# Reading an antibody interface with a YdhG-like domain

The target is a YdhG-like domain-containing protein, and the sequence here may be a single domain of it.

Target: MGTVDDYLDGLDPADRDVIGRIYDVARGTVPDTVQGKGYGMPALTYHGSPLLSVMRTKKHIGLYPFSPEAVDAGRPLLAGFDVEKGTVRFQPDTPPPDDAIRAMMAFRRDQIDG

The binder is an antibody Fv with a heavy and a light chain.

Starting design: VH: QVQLQESGPGLVKPSETLSLTCTVSGFSNSNDSPHWVRQAPGKGLEWLGVIFFTGAEVYNTPFTSRLTISVDTSKNQFSLKLSSVTAADTAVYYCARMGKDGNAHWGQGTLVTVSS VL: EIVLTQSPDFQSVTPKEKVTITCRASQSVEDELHWYQQKPDQSPKLLIKHASTLESGIPSRFSGSGSGTDFTLTINSLEAEDAATYYCQQDEKLPYTFGQGTKLEIK

The predicted pose of the binder on its target:
């Protein structure tokens, strides 16, 4: 079982469902991902580079695509979301739109492929 | 060179909150993350939790309801609060910064005794 | 949770002997297994990272091997200063875990 799957198994059901769906959208956008780590965090990786980490804190869920520029690619679809230090922060009942996630993932994929 | 130093009360009463601060000095420009580890007298090392540079927090399972790790970047500090302590929480507490590439920097440790 | 089991728990050793400590993980940690040395009243000191990479400043008599679930720390020609407790630690998956420790004493 991979790092992301192990992390998800430890979450409350509501958080697991929301975070799991975000990872599903990312995998649909970027094929050939492998579960691993980015800076110690459970993450999807693509071609050996970290692609996405989505984690629960006591106050919110954070979506981190390992690139402030990738967050900027999704920003037109993130009006009203709290974005700090390259992390999109949200509550489980108001996740980022799927199209924002796809935009961030496509940008990060292209950045990794250079 | 990165140096870490734990500080806080050496004695805490049962049912109260154990509170420690780790002060970081020297350079770290990496995306290493603050961790806390403890060691009960005569026992092995026990990982308590991490706060990643993104603000994401992960705690070891027994501590999810009692433990808070936080960062004050303006003071180059991170902290540990462990609520509702018992004698079983008596230990040497270590702060550490761990990054990619397996590098690790540890504080010297501070003994916290939980006793009436 | 990944359980790391070290063997032996304790060993009394003579200087210049070769010492081998094993660490077995309950599931694969790939190469994300690290070895620490801890002397009395000191913090843990990293010796080997990623199963086999010697940390800067650590004597070459220390070496590590293995991957997946079975790992070995070797001290080739033990010195008196190597008397300590040794821990394996994995950071492949959260929560991070340590082995129970192996204490080496000098005869």
């Amino acid at each position: 079982m991979g790092t992301v799957d192990d992390y998800l198994d430890g979450l409350d059901p509501a958080d697991r469902d929301v975070i799991g769906r975000i990872y599903d959208v990312a995998r649909g956008t970027v094929p050939d991902t492998v579960q691993g780590k980015g800076y110690g965090m459970p993450a999807l990786t693509y071609h050996g580079s970290p692609l996405l980490s989505v984690m629960r804190t006591k106050k919110h869920i954070g979506l981190y695509p390992f690139s402030p520029e990738a967050v900027d690619a999704g920003r037109p679809l993130l009006a009203g979301f709290d974005v700090e230090k390259g992390t999109v922060r949200f509550q489980p009942d108001t996740p980022p739109p799927d199209d924002a996630i796809r935009a961030m993932m496509a940008f990060r994929r292209d950045q990794i492929d250079g | 060179q990165v140096q870490l130093q734990e500080s806080g009360p050496g004695l805490v009463k049962p049912s109260e909150t154990l509170s420690l601060t780790c002060t970081v000095s020297g350079f770290s420009n990496s995306n290493d993350s603050p961790h806390w580890v403890r060691q009960a007298p005569g026992k092995g090392l026990e990982w308590l939790g991490v706060i990643f540079f993104t603000g994401a927090e992960v705690y070891n399972t027994p501590f999810t309801s009692r433990l808070t790790i936080s960062v004050d970047t303006s003071k180059n500090q991170f902290s540990l609060k462990l609520s509702s302590v018992t004698a079983a929480d008596t230990a040497v507490y270590y702060c550490a910064r761990m990054g990619k590439d397996g590098n690790a920097h540890w504080g010297q440790g501070t003994l916290v005794t939980v006793s009436s | 949770e990944i359980v790391l089991t070290q063997s032996p728990d304790f060993q009394s050793v003579t200087p210049k002997e070769k010492v081998t400590i094993t660490c077995r993980a309950s599931q694969s940690v790939e190469d994300e297994l690290h070895w620490y040395q801890q002397k009395p009243d000191q913090s843990p000191k990293l010796l080997i990272k990623h199963a086999s990479t010697l940390e800067s400043g650590i004597p070459s008599r220390f070496s590590g091997s293995g991957s997946g679930t079975d790992f070995t720390l070797t001290i080739n020609s033990l010195e008196a200063e190597d008397a300590a407790t040794y821990y394996c630690q994995q950071d492949e998956k959260l929560p991070y875990t340590f082995g129970q420790g192996t204490k080496l004493e000098i005869k």

The target's site includes M1 and G2 at the N-terminus, helix residues T3 and D6, a loop spanning K37 to P42, strand residues M55 and Y64, and loop residues T57 and K58. Numbering is sequential along each chain, and binder residues are marked heavy or light.

All structures and binding effects here are computed, not measured. Each trial makes one substitution in the current lead, the best design so far, and is compared with it.

## Light CDR3 and heavy CDR2

Trial 1. What happens to binding if we go with light E92W?

Prediction: It improves. The glutamate only grazes target T3 and K37, whereas tryptophan lies against both and against G36. Either the broad ring or the removal of a negative charge could be responsible. Light E92W joins the current lead.

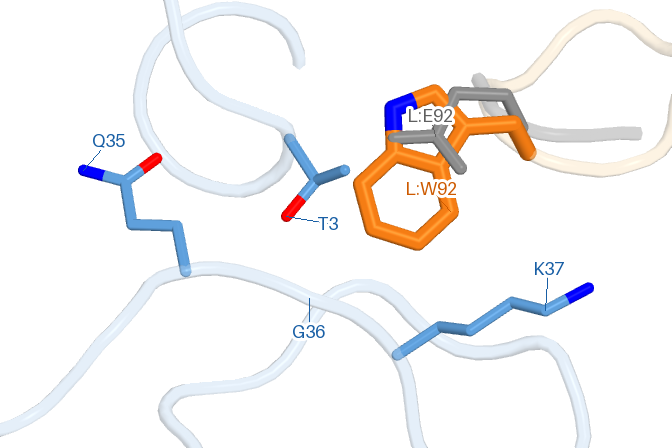
Light E92W near target T3, G36 and K37, with the old side chain gray, the new one orange and target residues blue. Throughout, dashed lines are the polar contacts of just the one model drawn; the text goes by what most predictions agree on, which may be fewer bonds.

Trial 2. Could heavy F52G cost the binder some of its grip on the target?

Prediction: Yes, the grip loosens greatly. Phenylalanine covers target G40, M41 and M55, a largely nonpolar patch suited to an aromatic ring. Glycine has no side chain to offer it, and the variant cannot be placed reliably on the target.

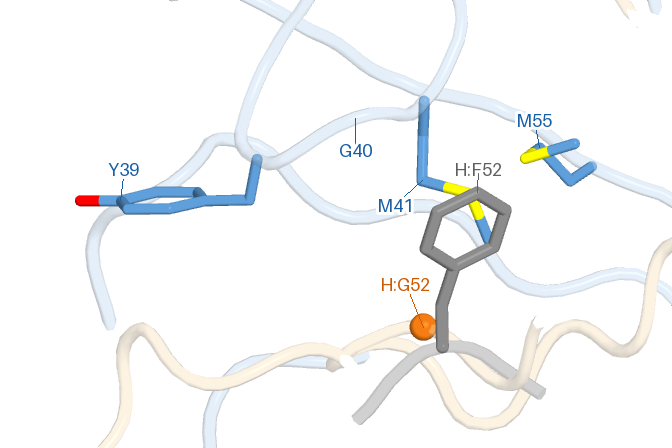
Heavy F52G beside target G40, M41 and M55.

Trial 3. Is the effect of light K93Y on interface affinity enhancing, neutral, or detrimental?

Prediction: Enhancing. Tyrosine gives up lysine's salt bridge with target D6, but still rests against T3 and D6 and hydrogen-bonds to the M1 backbone. Elsewhere, heavy E57 gains a hydrogen bond to the target K58 backbone, while heavy K100 and light E32 lose their packing against target Y39 and K37, respectively. The ring's fit may matter more than the charge pair. Light K93Y is carried forward.

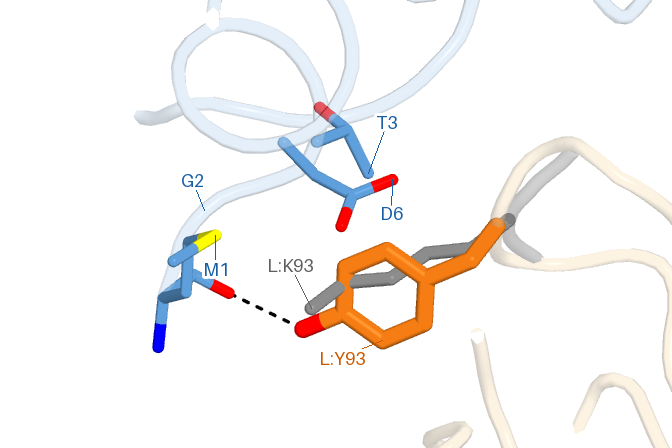
Light K93Y beside target M1, T3 and D6.

Trial 4. What happens to binding with heavy A56R?

Prediction: It gets much weaker. The small alanine sits against target M55, and with arginine no dependable binding arrangement emerges. A long, charged side chain probably fits poorly in this nonpolar spot.

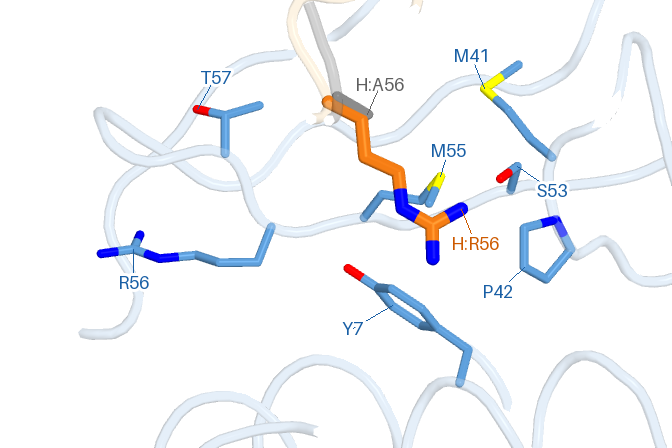
Heavy A56R, overlaid on the earlier design's pose, near target M41, P42 and M55.

Trial 5. Could heavy F52L cost the binder some grip?

Prediction: Yes, a great deal. Leucine is hydrophobic too, yet when it replaces the ring lying on target G40, M41 and M55, the binder's placement becomes uncertain. Hydrophobicity alone seems insufficient.

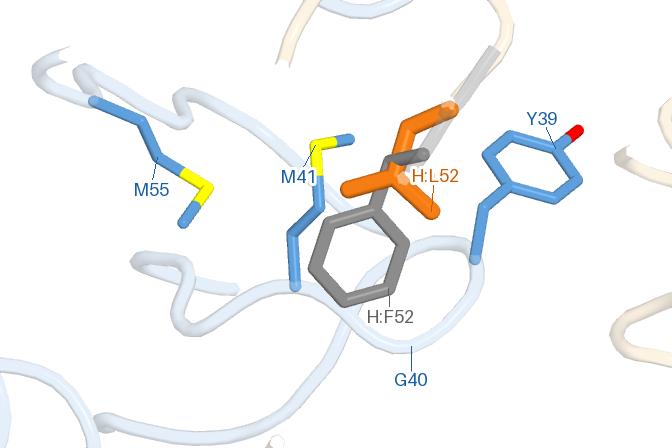
Heavy F52L near target G40, M41 and M55.

Trial 6. How would you classify heavy F52A for affinity: enhancing, neutral, or detrimental?

Prediction: Strongly detrimental. Only a methyl group remains of the side chain that spans target G40, M41 and M55, and no trustworthy complex results. Together, glycine, leucine and alanine suggest that this patch needs a large, flat partner.

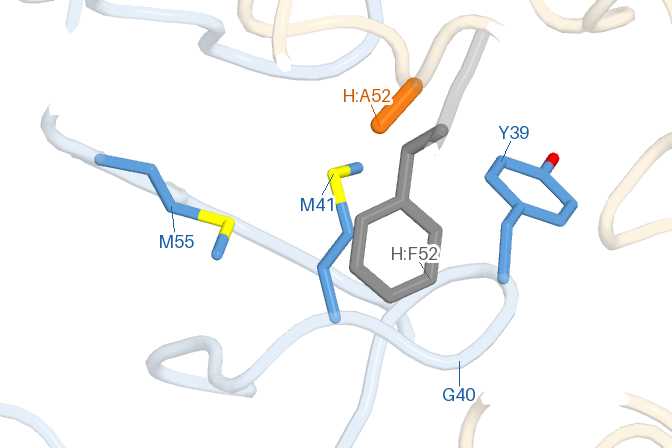
Heavy F52A with target G40, M41 and M55.

## The CDR1 loops and the surroundings of target K37

Trial 7. What happens to binding if we choose heavy P34S?

Prediction: It improves. Neither residue touches the target consistently, so contacts do not explain the gain. Replacing a rigid proline might let the neighboring loop settle differently. Heavy P34S enters the current lead.

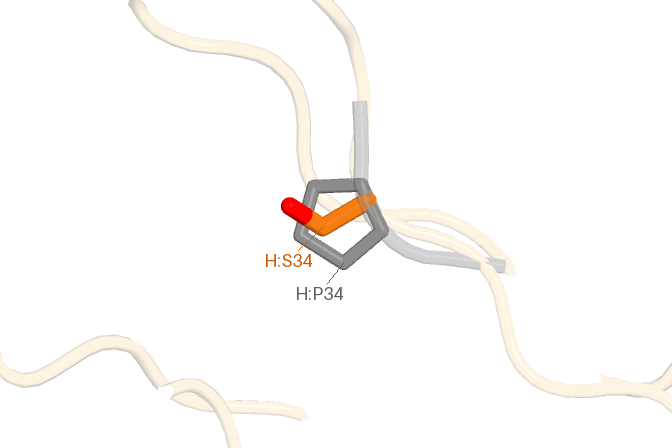
Heavy P34S, with no target residue close enough to be drawn.

Trial 8. Could light W92M loosen the binder's hold?

Prediction: No, the hold stays about as before. Methionine merely brushes target T3 and K37 and lacks tryptophan's contact with G36. That this costs so little suggests the ring's packing is not the main source of the gain in trial 1. The current lead keeps tryptophan.

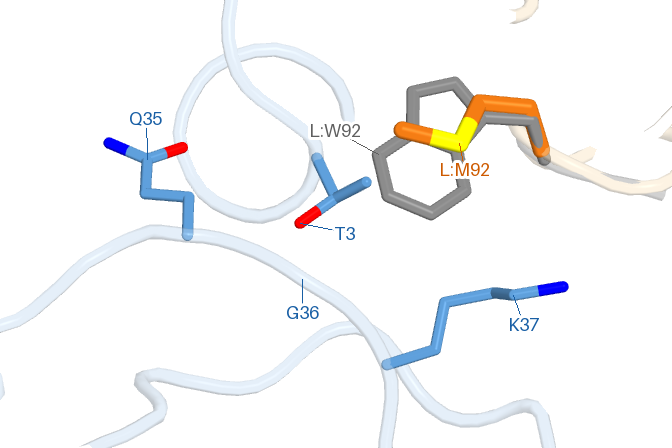
Light W92M beside target T3, G36 and K37.

Trial 9. Is heavy N31K enhancing, neutral, or detrimental for affinity?

Prediction: Neutral. Lysine leans on target Y39 as asparagine does, so this contact appears to tolerate extra length and a positive charge. Asparagine stays.

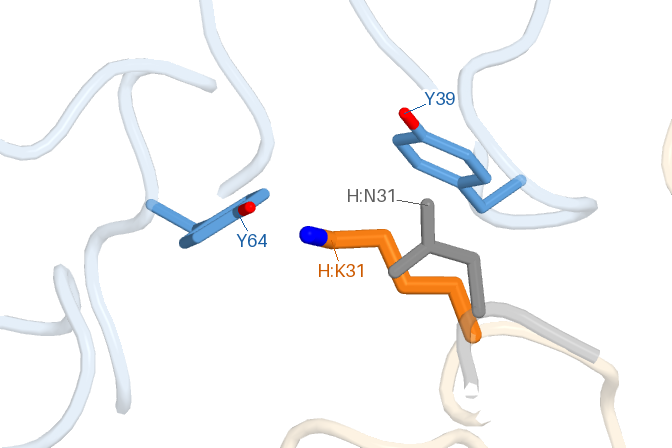
Heavy N31K near target Y39 and Y64.

Trial 10. What happens to binding if we go with light E32D?

Prediction: It is roughly unchanged. The shorter aspartate preserves glutamate's salt bridge with target K37, whose flexible side chain can presumably reach either acid. Heavy K100 regains contact with target Y39, without a clear benefit. Glutamate is retained.

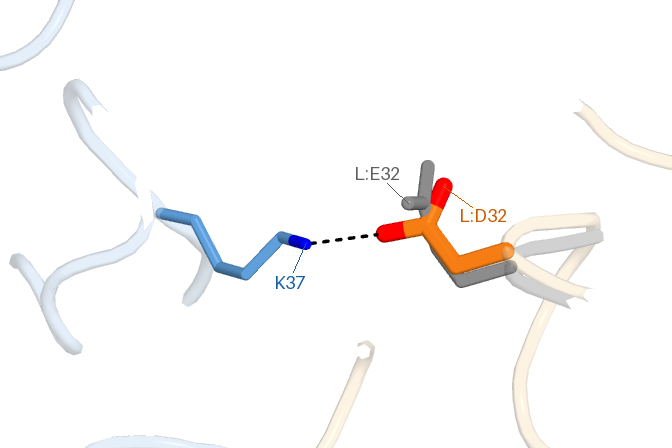
Light E32D beside target K37.

## Light CDR3 at the target's N-terminal helix

Trial 11. Could light Y93E cost the binder some of its grip?

Prediction: Yes, the grip loosens. Glutamate still touches target D6, but brings two negative charges together, which likely repel. Tyrosine's hydrogen bond to the target M1 backbone disappears, as does the contact of light W92 with target G36, although heavy K100 meets target Y39 again.

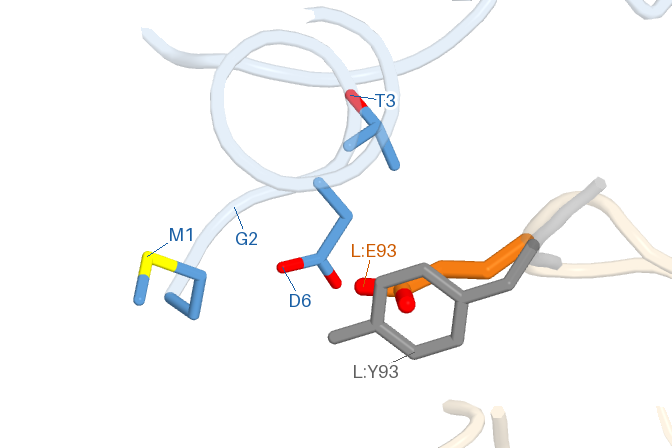
Light Y93E near target M1 and D6.

Trial 12. How would you classify light L94K: enhancing, neutral, or detrimental?

Prediction: Detrimental. Leucine makes a nonpolar contact with target P42, and the lysine variant trades it for a backbone hydrogen bond to target D6. Heavy L67 also loses its backbone hydrogen bond to target K58, while heavy K100 picks up target Y39. The new contacts apparently do not repay the losses.

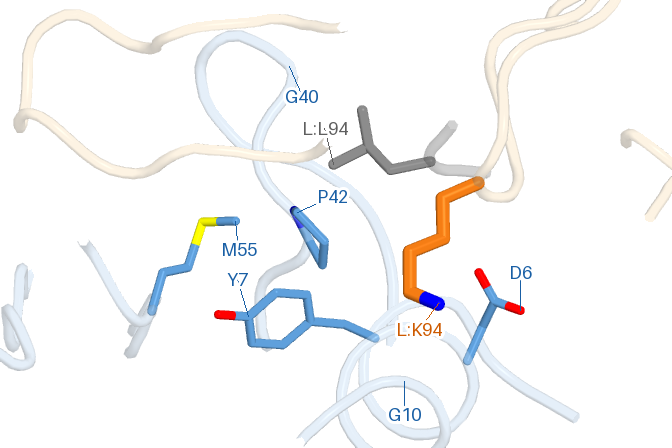
Light L94K among target D6, Y7 and P42.

## The regions around target Y39 and D6

Trial 13. What happens to binding with heavy N31W?

Prediction: Very little changes. Tryptophan, like asparagine, lies against target Y39 and finds no further partner. With three such different side chains performing alike, the position looks permissive. The current lead stands.

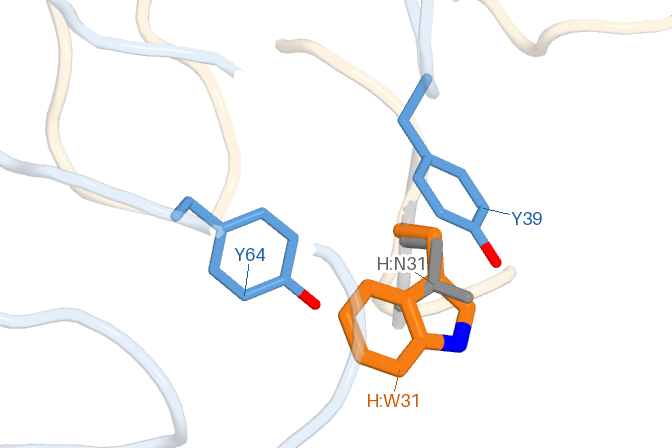
Heavy N31W beside target Y39 and Y64.

Trial 14. Could light Y93R weaken the grip on the target?

Prediction: Yes, it weakens. Arginine keeps the hydrogen bond to the target M1 backbone and the contact with D6, and adds packing against G2 and a salt bridge with D6. Heavy K100 also reaches target Y39. These contacts do not account for the decline, but arginine and lysine both trail tyrosine despite pairing with the target's acid.

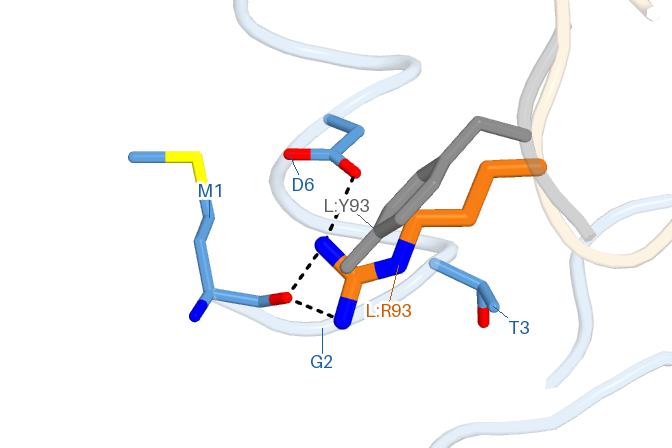
Light Y93R near target M1, G2 and D6.

Trial 15. Is the effect of heavy F53E on affinity enhancing, neutral, or detrimental?

Prediction: Detrimental. Phenylalanine nestles among target Y39, M41 and Y64, whereas glutamate makes no lasting contact. Two aromatic rings and a methionine probably offer a carboxylate little in exchange for leaving water.

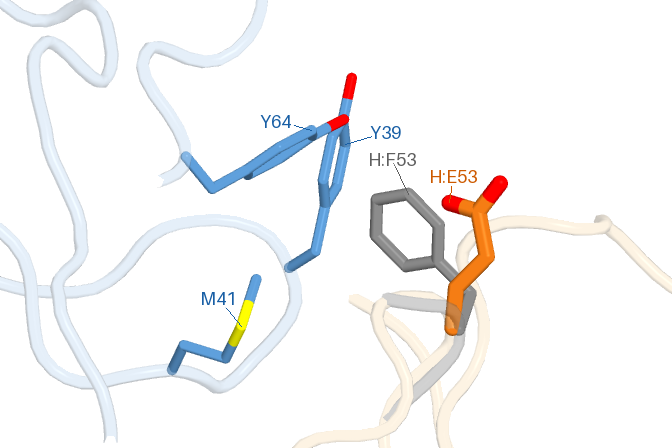
Heavy F53E with target Y39, M41 and Y64.

Trial 16. What happens to binding if we choose light Y93N?

Prediction: It gets far weaker. Asparagine touches target T3 and D6 and hydrogen-bonds to D6, but lacks tyrosine's bond to the M1 backbone. Heavy E57 and light W92 also lose their packing against target K58 and G36, respectively. The short side chain may shift how the binder sits, though the size of the drop is hard to read from contacts alone.

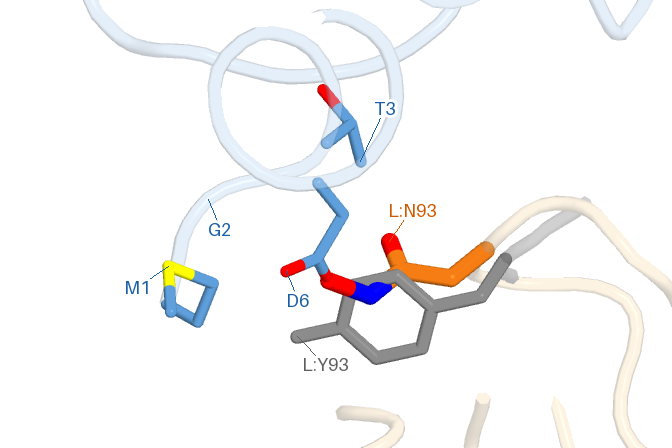
Light Y93N beside target M1, T3 and D6.

Trial 17. Could light W92Q cost the binder some grip?

Prediction: No, the grip stays much the same. Glutamine only skims target T3 and K37, where tryptophan covers these and G36. Meanwhile, heavy K100 gains packing against target Y39, and light E32 against target K37. Since glutamine and methionine both match tryptophan, removing the original glutamate's charge is the likelier source of the benefit here. Tryptophan remains.

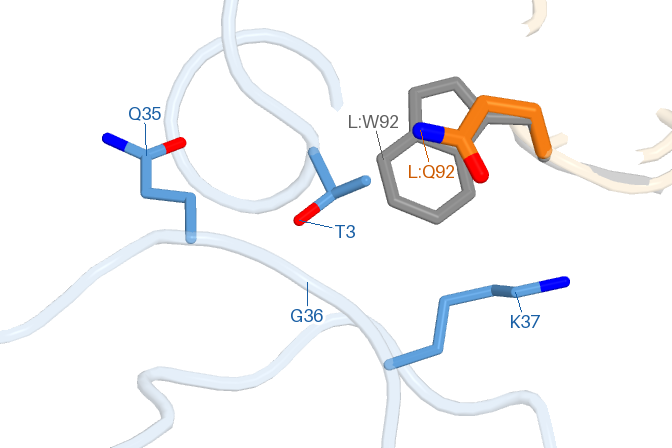
Light W92Q near target T3, G36 and K37.

## The whole interface

The best design overall combines light E92W, light K93Y and heavy P34S. It is predicted to bind far better than the start, and its interface is modelled with confidence.

Final design: VH: QVQLQESGPGLVKPSETLSLTCTVSGFSNSNDSSHWVRQAPGKGLEWLGVIFFTGAEVYNTPFTSRLTISVDTSKNQFSLKLSSVTAADTAVYYCARMGKDGNAHWGQGTLVTVSS VL: EIVLTQSPDFQSVTPKEKVTITCRASQSVEDELHWYQQKPDQSPKLLIKHASTLESGIPSRFSGSGSGTDFTLTINSLEAEDAATYYCQQDWYLPYTFGQGTKLEIK

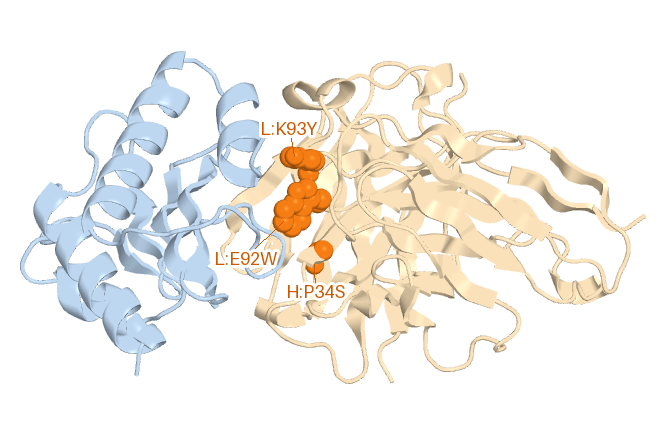
The final complex, with the target pale blue, the binder pale orange and side chains that differ from the start as orange spheres.

The predictions favor an aromatic core in heavy CDR2: heavy F52 over target G40, M41 and M55, and heavy F53 among target Y39, M41 and Y64, with a small heavy A56 alongside. They also favor light Y93 between target M1 and D6, and nonpolar light L94 against target P42. Target K37 pairs with light D91, which is never varied, and with either acid at light 32. Light 92 does equally well with each uncharged residue tried, heavy 31 is tolerant, and serine is preferred to proline at heavy 34.

For predicted affinity, avoid shrinking heavy F52, placing arginine at heavy 56, or putting a charge at heavy 53 or light 94. At light 93, avoid exchanging tyrosine for a charged or short polar residue, even one that offers a new bond to target D6.